Engineer: Our nanobody covers an aromatic face on the strands of cold shock-like protein CspB, along with the lysine-bearing loops beside it.

The target sequence is: MSNKMTGLVKWFDAGKGFGFISPADGSKDVFVHFSAIQGNDYKTLDEGQNVEFSIEQGQKGPSAVNVVAL

The starting binder is: DVQLVESGGGLVQAGGSLRLSCAASGFTISDYYVYWGRQAPGKGREWVSGIFPRTDSTAYASSVKGRFTISRDNAKNTLYLQMNNLKPEDTALYYCARMKDDDWSDIEDDYWGQGTQVTVSS

Co-folded model of the target and the binder:
């Protein structure tokens, strides 16, 4: 899988449904929307959570996709 | 009521600069992803630049990177686009937008301003 990465959730606002992930490789923090979260019922993330994800260049810029809590 | 009002467009020679403004009302601009798009005659809308909520993280389309700078003034609830080294290819209707909370991937239902025309002559 190209662009498959890991990182830590920097913050996530469960009320608004978005946040940011800090990639493990030290690259630029990445926006995550709740719709990209896989494999849990809440569609939320916790600060400091380890995640696996990819980056997609979408119609309104870059974001994390296929986000899985590890 | 969410409203976005663009200003600052005009006619400029190639190599020139313009600063666009987008006055937001009905929401706090720093709480949402807000962005600039543009539409050239006969073409679809093109994402230009965005600034992410809560952080000052920014992103740019490759065609404008290094020439355009997005910024946000939270006290004025206003988004800006500084456009330098303008090219004829930058000619378009420029509009600002705010993401809709439940639909990140689609631009059609986002909140849009009416746009401000930028025309770059050679």
């Amino acid at each position: 899988m190209s662009n498959k990465m890991t990182g830590l959730v920097k913050w996530f606002d469960a009320g608004k449904g978005f946040g940011f992930i800090s990639p493990a490789d030290g690259s630029k923090d990445v926006f995550v929307h709740f719709s990209a979260i896989q494999g849990n019922d809440y569609k939320t993330l916790d600060e400091g959570q380890n995640v696996e994800f990819s980056i997609e260049q979408g119609q309104k810029g870059p974001s994390a996709v296929n986000v899985v809590a590890l | 009521d969410v409203q976005l009002v663009e200003s600052g467009g005009g006619l400029v020679q190639a190599g020139g600069s313009l600063r666009l403004s987008c006055a937001a009302s009905g929401f706090t601009i720093s709480d949402y992803y807000v962005y600039w798009g543009r539409q050239a005659p006969g073409k679809g809308r093109e994402w230009v630049s965005g600034i992410f909520p809560r952080t000052d993280s920014t992103a740019y389309a490759s065609s404008v990177k290094g020439r355009f700078t997005i910024s946000r003034d939270n006290a004025k609830n206003t988004l800006y686009l500084q456009m330098n080294n303008l090219k004829p290819e930058d000619t378009a209707l420029y509009y600002c937008a705010r993401m809709k909370d439940d639909d990140w991937s689609d631009i059609e239902d986002d909140y849009w301003g009416q746009g401000t025309q930028v025309t770059v002559s050679s």

How do they meet?

Analyst: The binder's CDR2 lies over target W11, F18, F20 and F31, while CDR1, CDR3 and framework W47 surround target K60. Numbering is sequential along each chain, not by an antibody scheme. All structures and binding effects here are computed, not measured. Each variant is compared with the reference, the best design so far.

Engineer: What does Y33S in CDR1 do?

Analyst: Computed binding goes down sharply. The tyrosine rests against target K60 and hydrogen-bonds to its backbone. Serine is probably too short for either role, though the variant has no reliable pose to inspect.

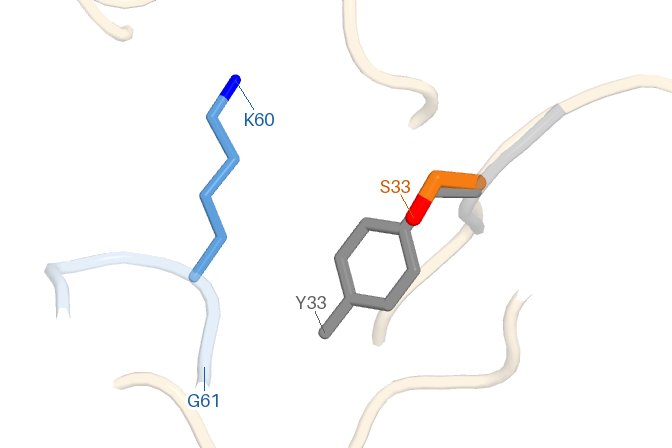
Y33S laid onto the reference pose near target K60 and G61, with the old side chain gray, the new one orange and target residues blue. Each close-up shows one of several predicted models, with close polar atoms joined by dashes; some don't hold up in repeat predictions, and the text doesn't count them.

Engineer: And D110Y in CDR3?

Analyst: It is predicted to be severely damaging. The aspartate forms a salt bridge with target K60, which neutral tyrosine cannot replace. That is the likely cause, but the variant's placement is uncertain.

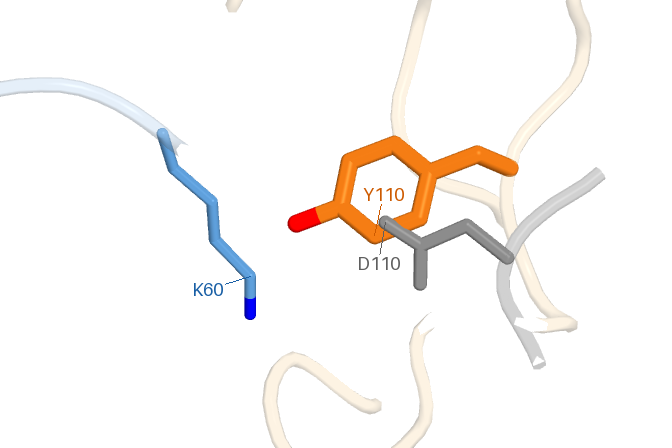
D110Y beside target K60.

Engineer: What about R54Y in CDR2 with D103E in CDR3?

Analyst: Computed binding goes down. Tyrosine keeps arginine's contact with target W11 and adds F18, while glutamate preserves the backbone hydrogen bond to target K60. These contacts don't explain the decline, and neither substitution can be blamed alone.

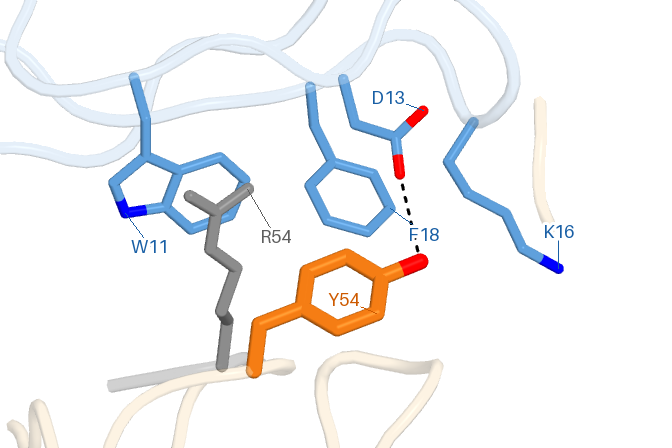
R54Y among target W11, D13, K16 and F18.

Engineer: How does F52N in CDR2 fare?

Analyst: Computed binding drops steeply. Phenylalanine sits against target F20, F31 and P62, a nonpolar patch that presumably suits a small polar amide poorly. No dependable pose emerges with asparagine.

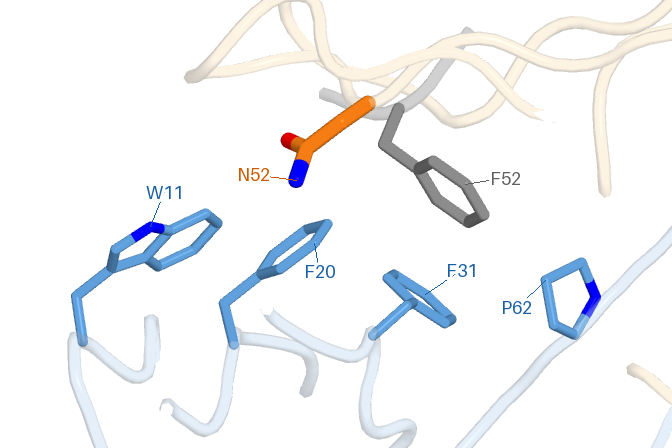
F52N laid onto the reference pose near target W11, F20, F31 and P62.

Engineer: And D103N?

Analyst: It is predicted to be tolerated, with no clear change, so the starting design remains the reference. The hydrogen bond to target K60 survives, plausibly because it uses the binder's backbone and needs no acidic side chain.

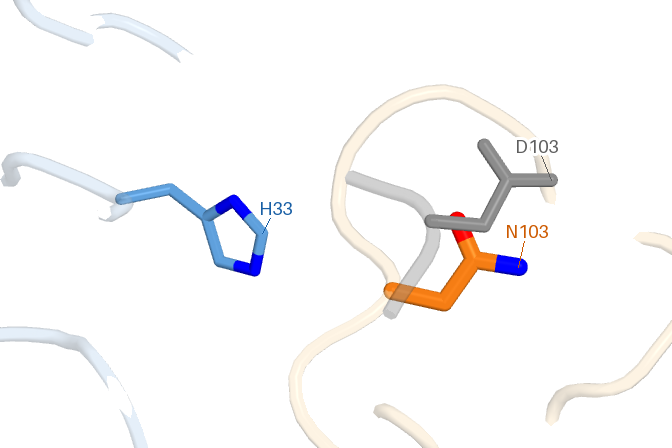
D103N beside target H33.

Engineer: What happens with P53V in CDR2?

Analyst: This is predicted to be damaging. Proline touches target F18 and F31, whereas valine keeps only F18, and binder M99 also loses F31. The proline ring may shape the loop to fit these aromatics.

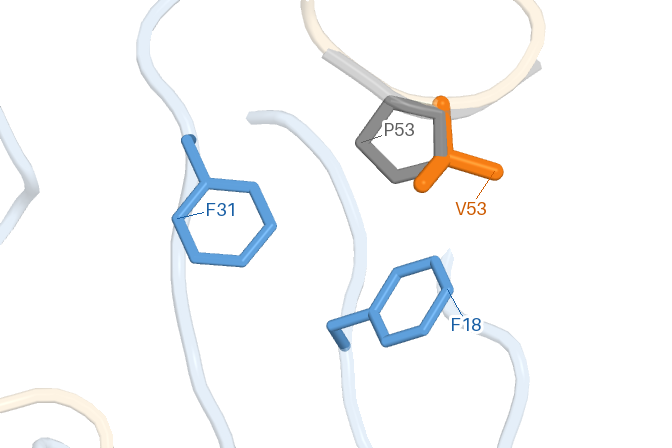
P53V beside target F18 and F31.

Engineer: What about W104Y in CDR3?

Analyst: Computed binding goes down. Tyrosine still lies against target F31, H33, K60 and S63 and keeps the backbone bond to K60. However, tryptophan's hydrogen bond to S63 disappears, as does binder T58's backbone bond to target K28. The indole seems to offer a polar geometry that tyrosine cannot copy.

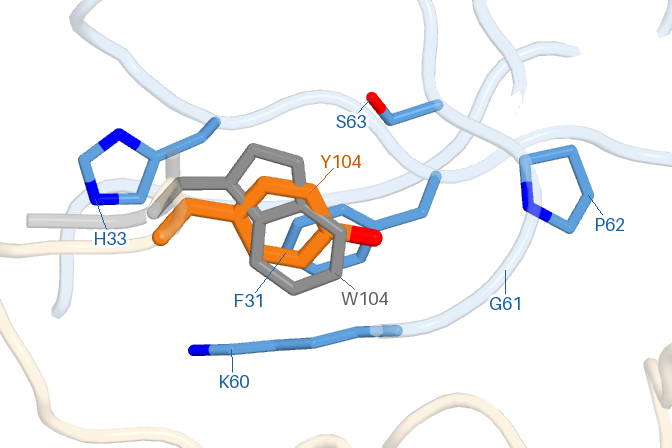
W104Y among target F31, H33, K60 and S63.

Engineer: And D103R?

Analyst: It is predicted to be advantageous and becomes the reference. Aspartate's backbone bond to target K60 gives way to glancing contact with target H33 and K60, so the contacts don't account for the gain.

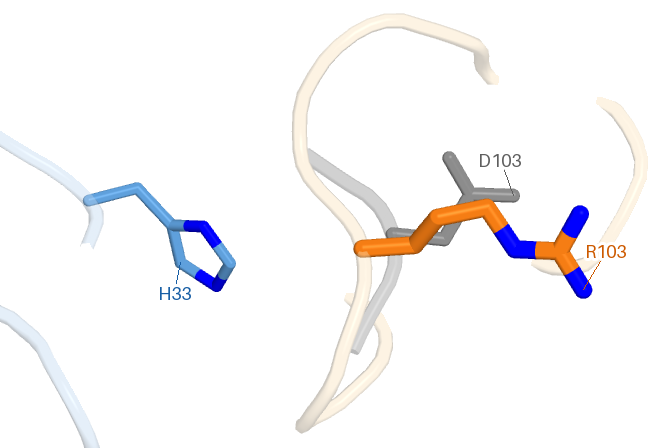
D103R beside target H33.

Engineer: What do R54V and, in CDR3, D106N do together?

Analyst: Computed binding falls a long way. Valine only grazes target W11, where arginine rests firmly, while asparagine keeps the backbone bond to target K60. Binder D31, F52 and P53 lose their contacts with target K16, P62 and F31 respectively, suggesting a wider loosening.

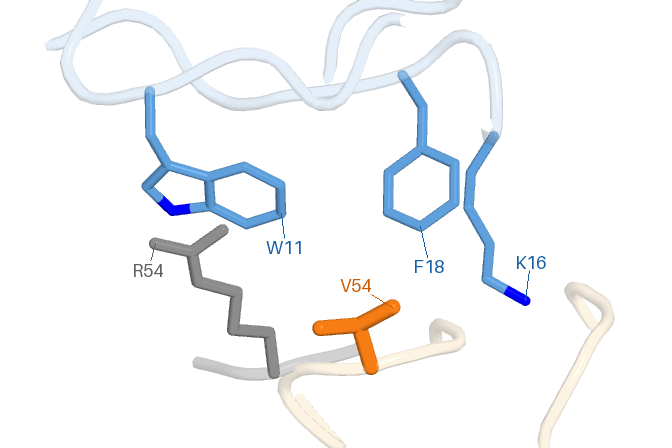
R54V near target W11, K16 and F18.

Engineer: And R54V alone?

Analyst: It is predicted to be damaging, though less so than the pair. Valine contacts target W11, and binder R103 gains a backbone bond to target K60, but the same losses at binder D31, F52 and P53 recur. R54V is thus enough to cause them. D106N apparently adds harm in the pair.

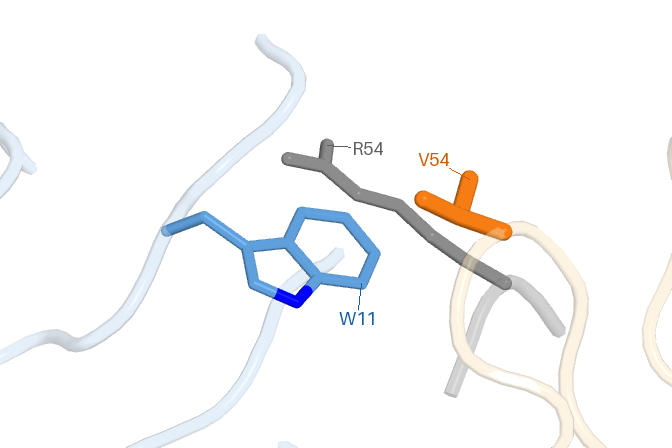
R54V beside target W11.

Engineer: How about F52L with W104F?

Analyst: Computed binding goes down, and the pose shifts. Leucine keeps target F20 and F31 but trades P62 for D29 and V30. Phenylalanine at 104 holds none of tryptophan's contacts steadily. Binder T55 and R103 gain contacts, while D31, P53 and S57 lose some. The smaller side chains may seat the binder less well, but their effects can't be separated.

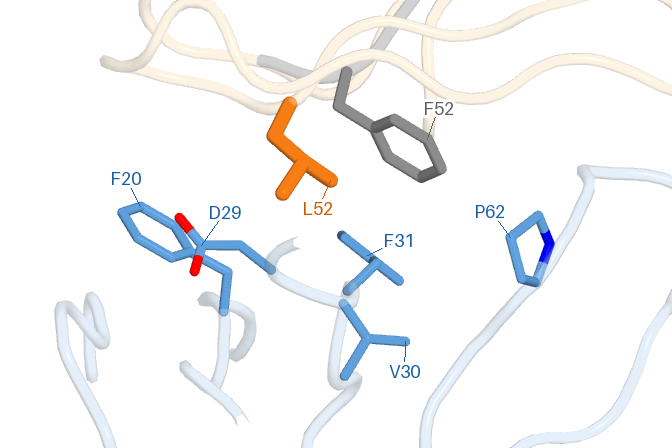
F52L among target F20, D29, V30, F31 and P62.

Engineer: What does R54F do?

Analyst: It is predicted to be highly damaging. The ring leaves target W11 for K16 and F18, and binder D31, F52 and P53 lose the same contacts as with valine. Every replacement tried here removes a positive charge near target D13, which may be part of the cost.

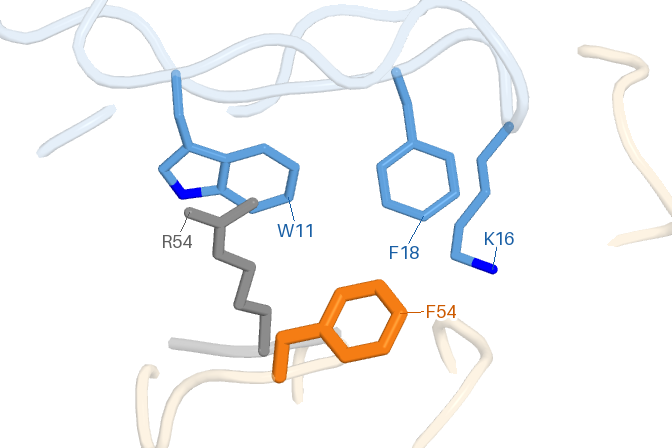
R54F near target W11, K16 and F18.

Engineer: And D101S in CDR3?

Analyst: Computed binding goes up, so it joins D103R in the reference. The backbone bond to target H33 stays, and binder Y32 now settles against target F18. A smaller, uncharged side chain may let those rings meet.

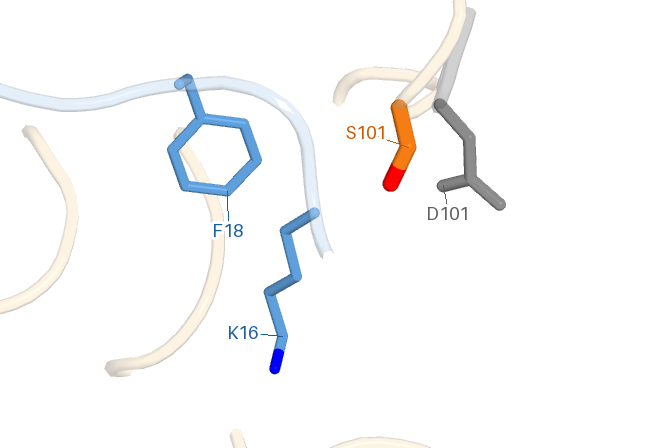
D101S near target K16 and F18.

Engineer: What about S105G in the same loop?

Analyst: Computed binding is essentially unchanged, and the substitution isn't kept. Serine only brushes target Q59, and glycine brushes Q59 and K60, so this side chain seems to contribute little.

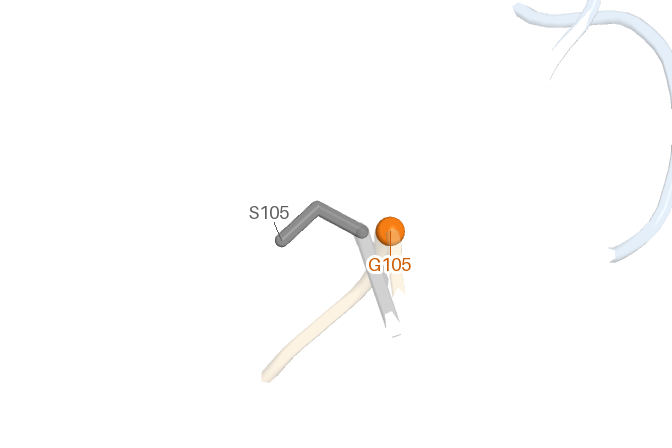
S105G, with no target residue close enough to draw.

Engineer: How do D31E in CDR1 and K100R in CDR3 fare?

Analyst: The pair is predicted to be advantageous, and both enter the reference. Aspartate's packing against target K16 becomes a light touch on K16 and F18, while position 100 stays at the fringe of target H33. Binder T55 gains contact with target F20. Both charges are conserved, so a subtle reseating may be responsible, with neither substitution earning sole credit.

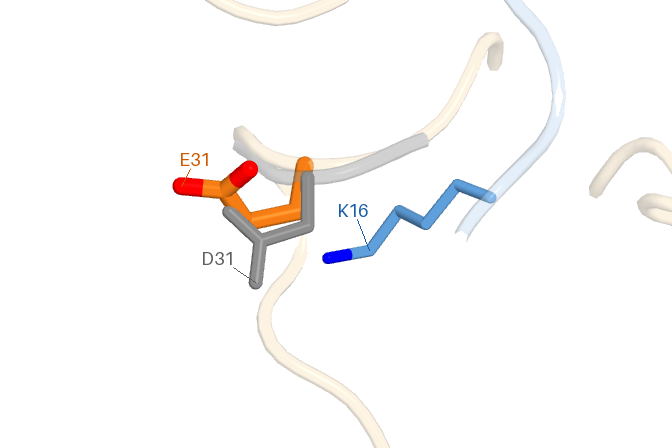
D31E beside target K16.

Engineer: And D102R in CDR3?

Analyst: Computed binding goes down. Either residue only skims target H33 and F34, and binder W47 even gains a hydrogen bond to the backbone of target K60. The contacts leave this result unexplained.

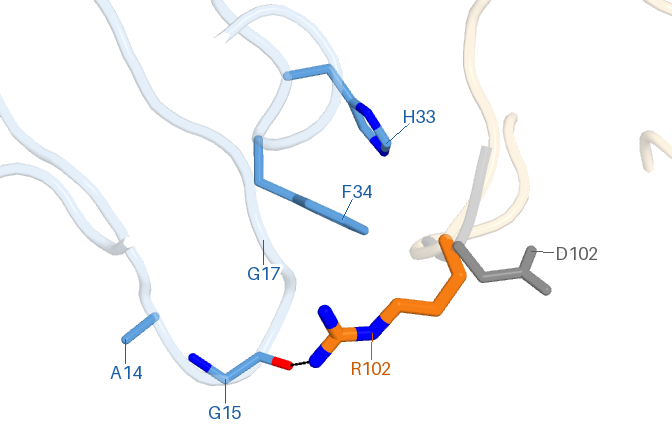
D102R near target A14, G15, G17, H33 and F34.

Engineer: What about Y32L with Y33M in CDR1?

Analyst: Together they are predicted to be strongly damaging. Leucine keeps target F18 but loses K16, and methionine touches target K60 without tyrosine's hydrogen bond. Binder S101 and W104 lose their backbone bonds to the target, and F52 loses target P62. New contacts, including a salt bridge from binder E31 to target K16, apparently don't compensate. This fits the Y33S result, though Y32L may contribute.

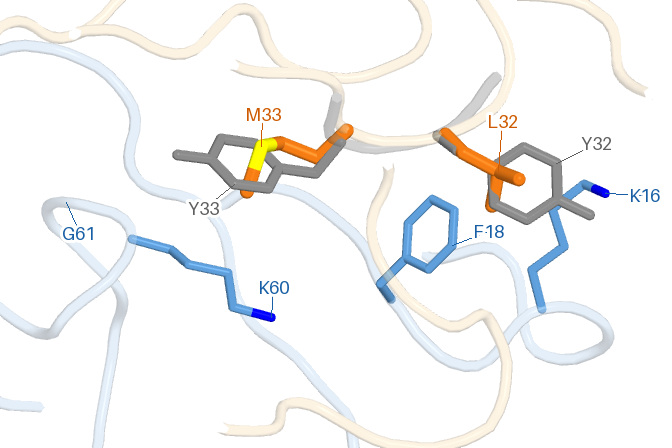
Y32L and Y33M near target K16, F18, K60 and G61.

Engineer: And D102Y?

Analyst: It is predicted to be damaging. Tyrosine, like aspartate, hardly reaches target H33 and F34, and binder W47 loses contact with target Q59. Since arginine also fares worse, aspartate may support the loop in a way the contacts don't show.

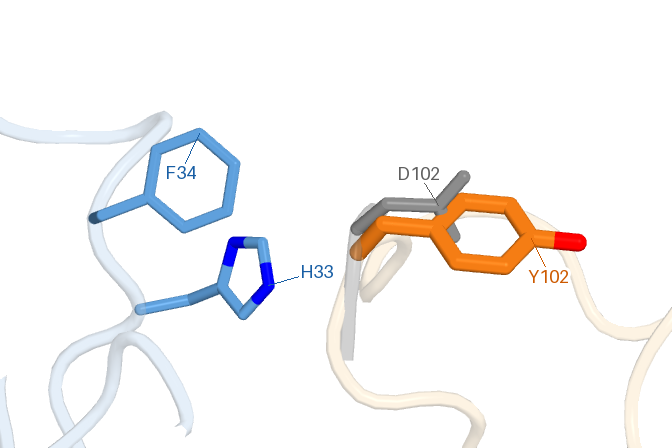
D102Y beside target H33 and F34.

Engineer: Which design comes out best overall?

Analyst: The one carrying D31E, K100R, D101S and D103R. Its computed binding is far better than the starting design's, and its interface is predicted with confidence.

Its sequence is: DVQLVESGGGLVQAGGSLRLSCAASGFTISEYYVYWGRQAPGKGREWVSGIFPRTDSTAYASSVKGRFTISRDNAKNTLYLQMNNLKPEDTALYYCARMRSDRWSDIEDDYWGQGTQVTVSS

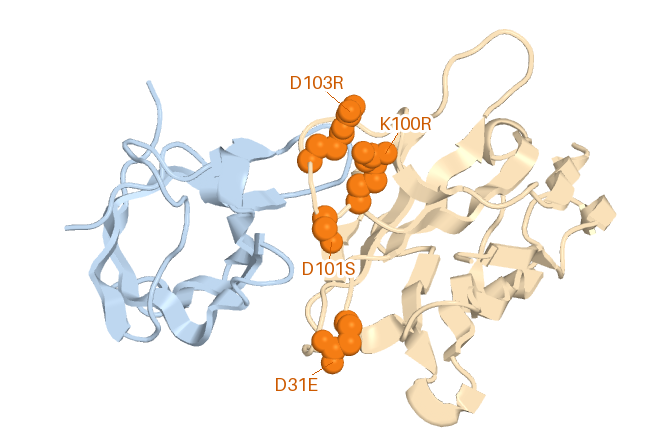
The final complex, with the target pale blue, the binder pale orange and side chains that differ from the start as orange spheres.

Engineer: So what does this target want from a binder?

Analyst: The predictions favor enclosing target K60, with binder Y33 bonding to its backbone, acidic D110 pairing with its charge, and W104 lying alongside while bonding to target S63. Over the aromatic face, they favor the nonpolar rings of binder F52 and P53, plus R54, which in the final model rests on target W11 and forms a salt bridge with D13.

The predicted gains come from around that core: arginine at binder 103, small neutral serine at 101, and E31 with R100. The predictions argue against shrinking the central aromatics, swapping binder R54 for an uncharged hydrophobic or aromatic residue, or putting a bulky side chain in place of binder D102, however lightly it touches the target.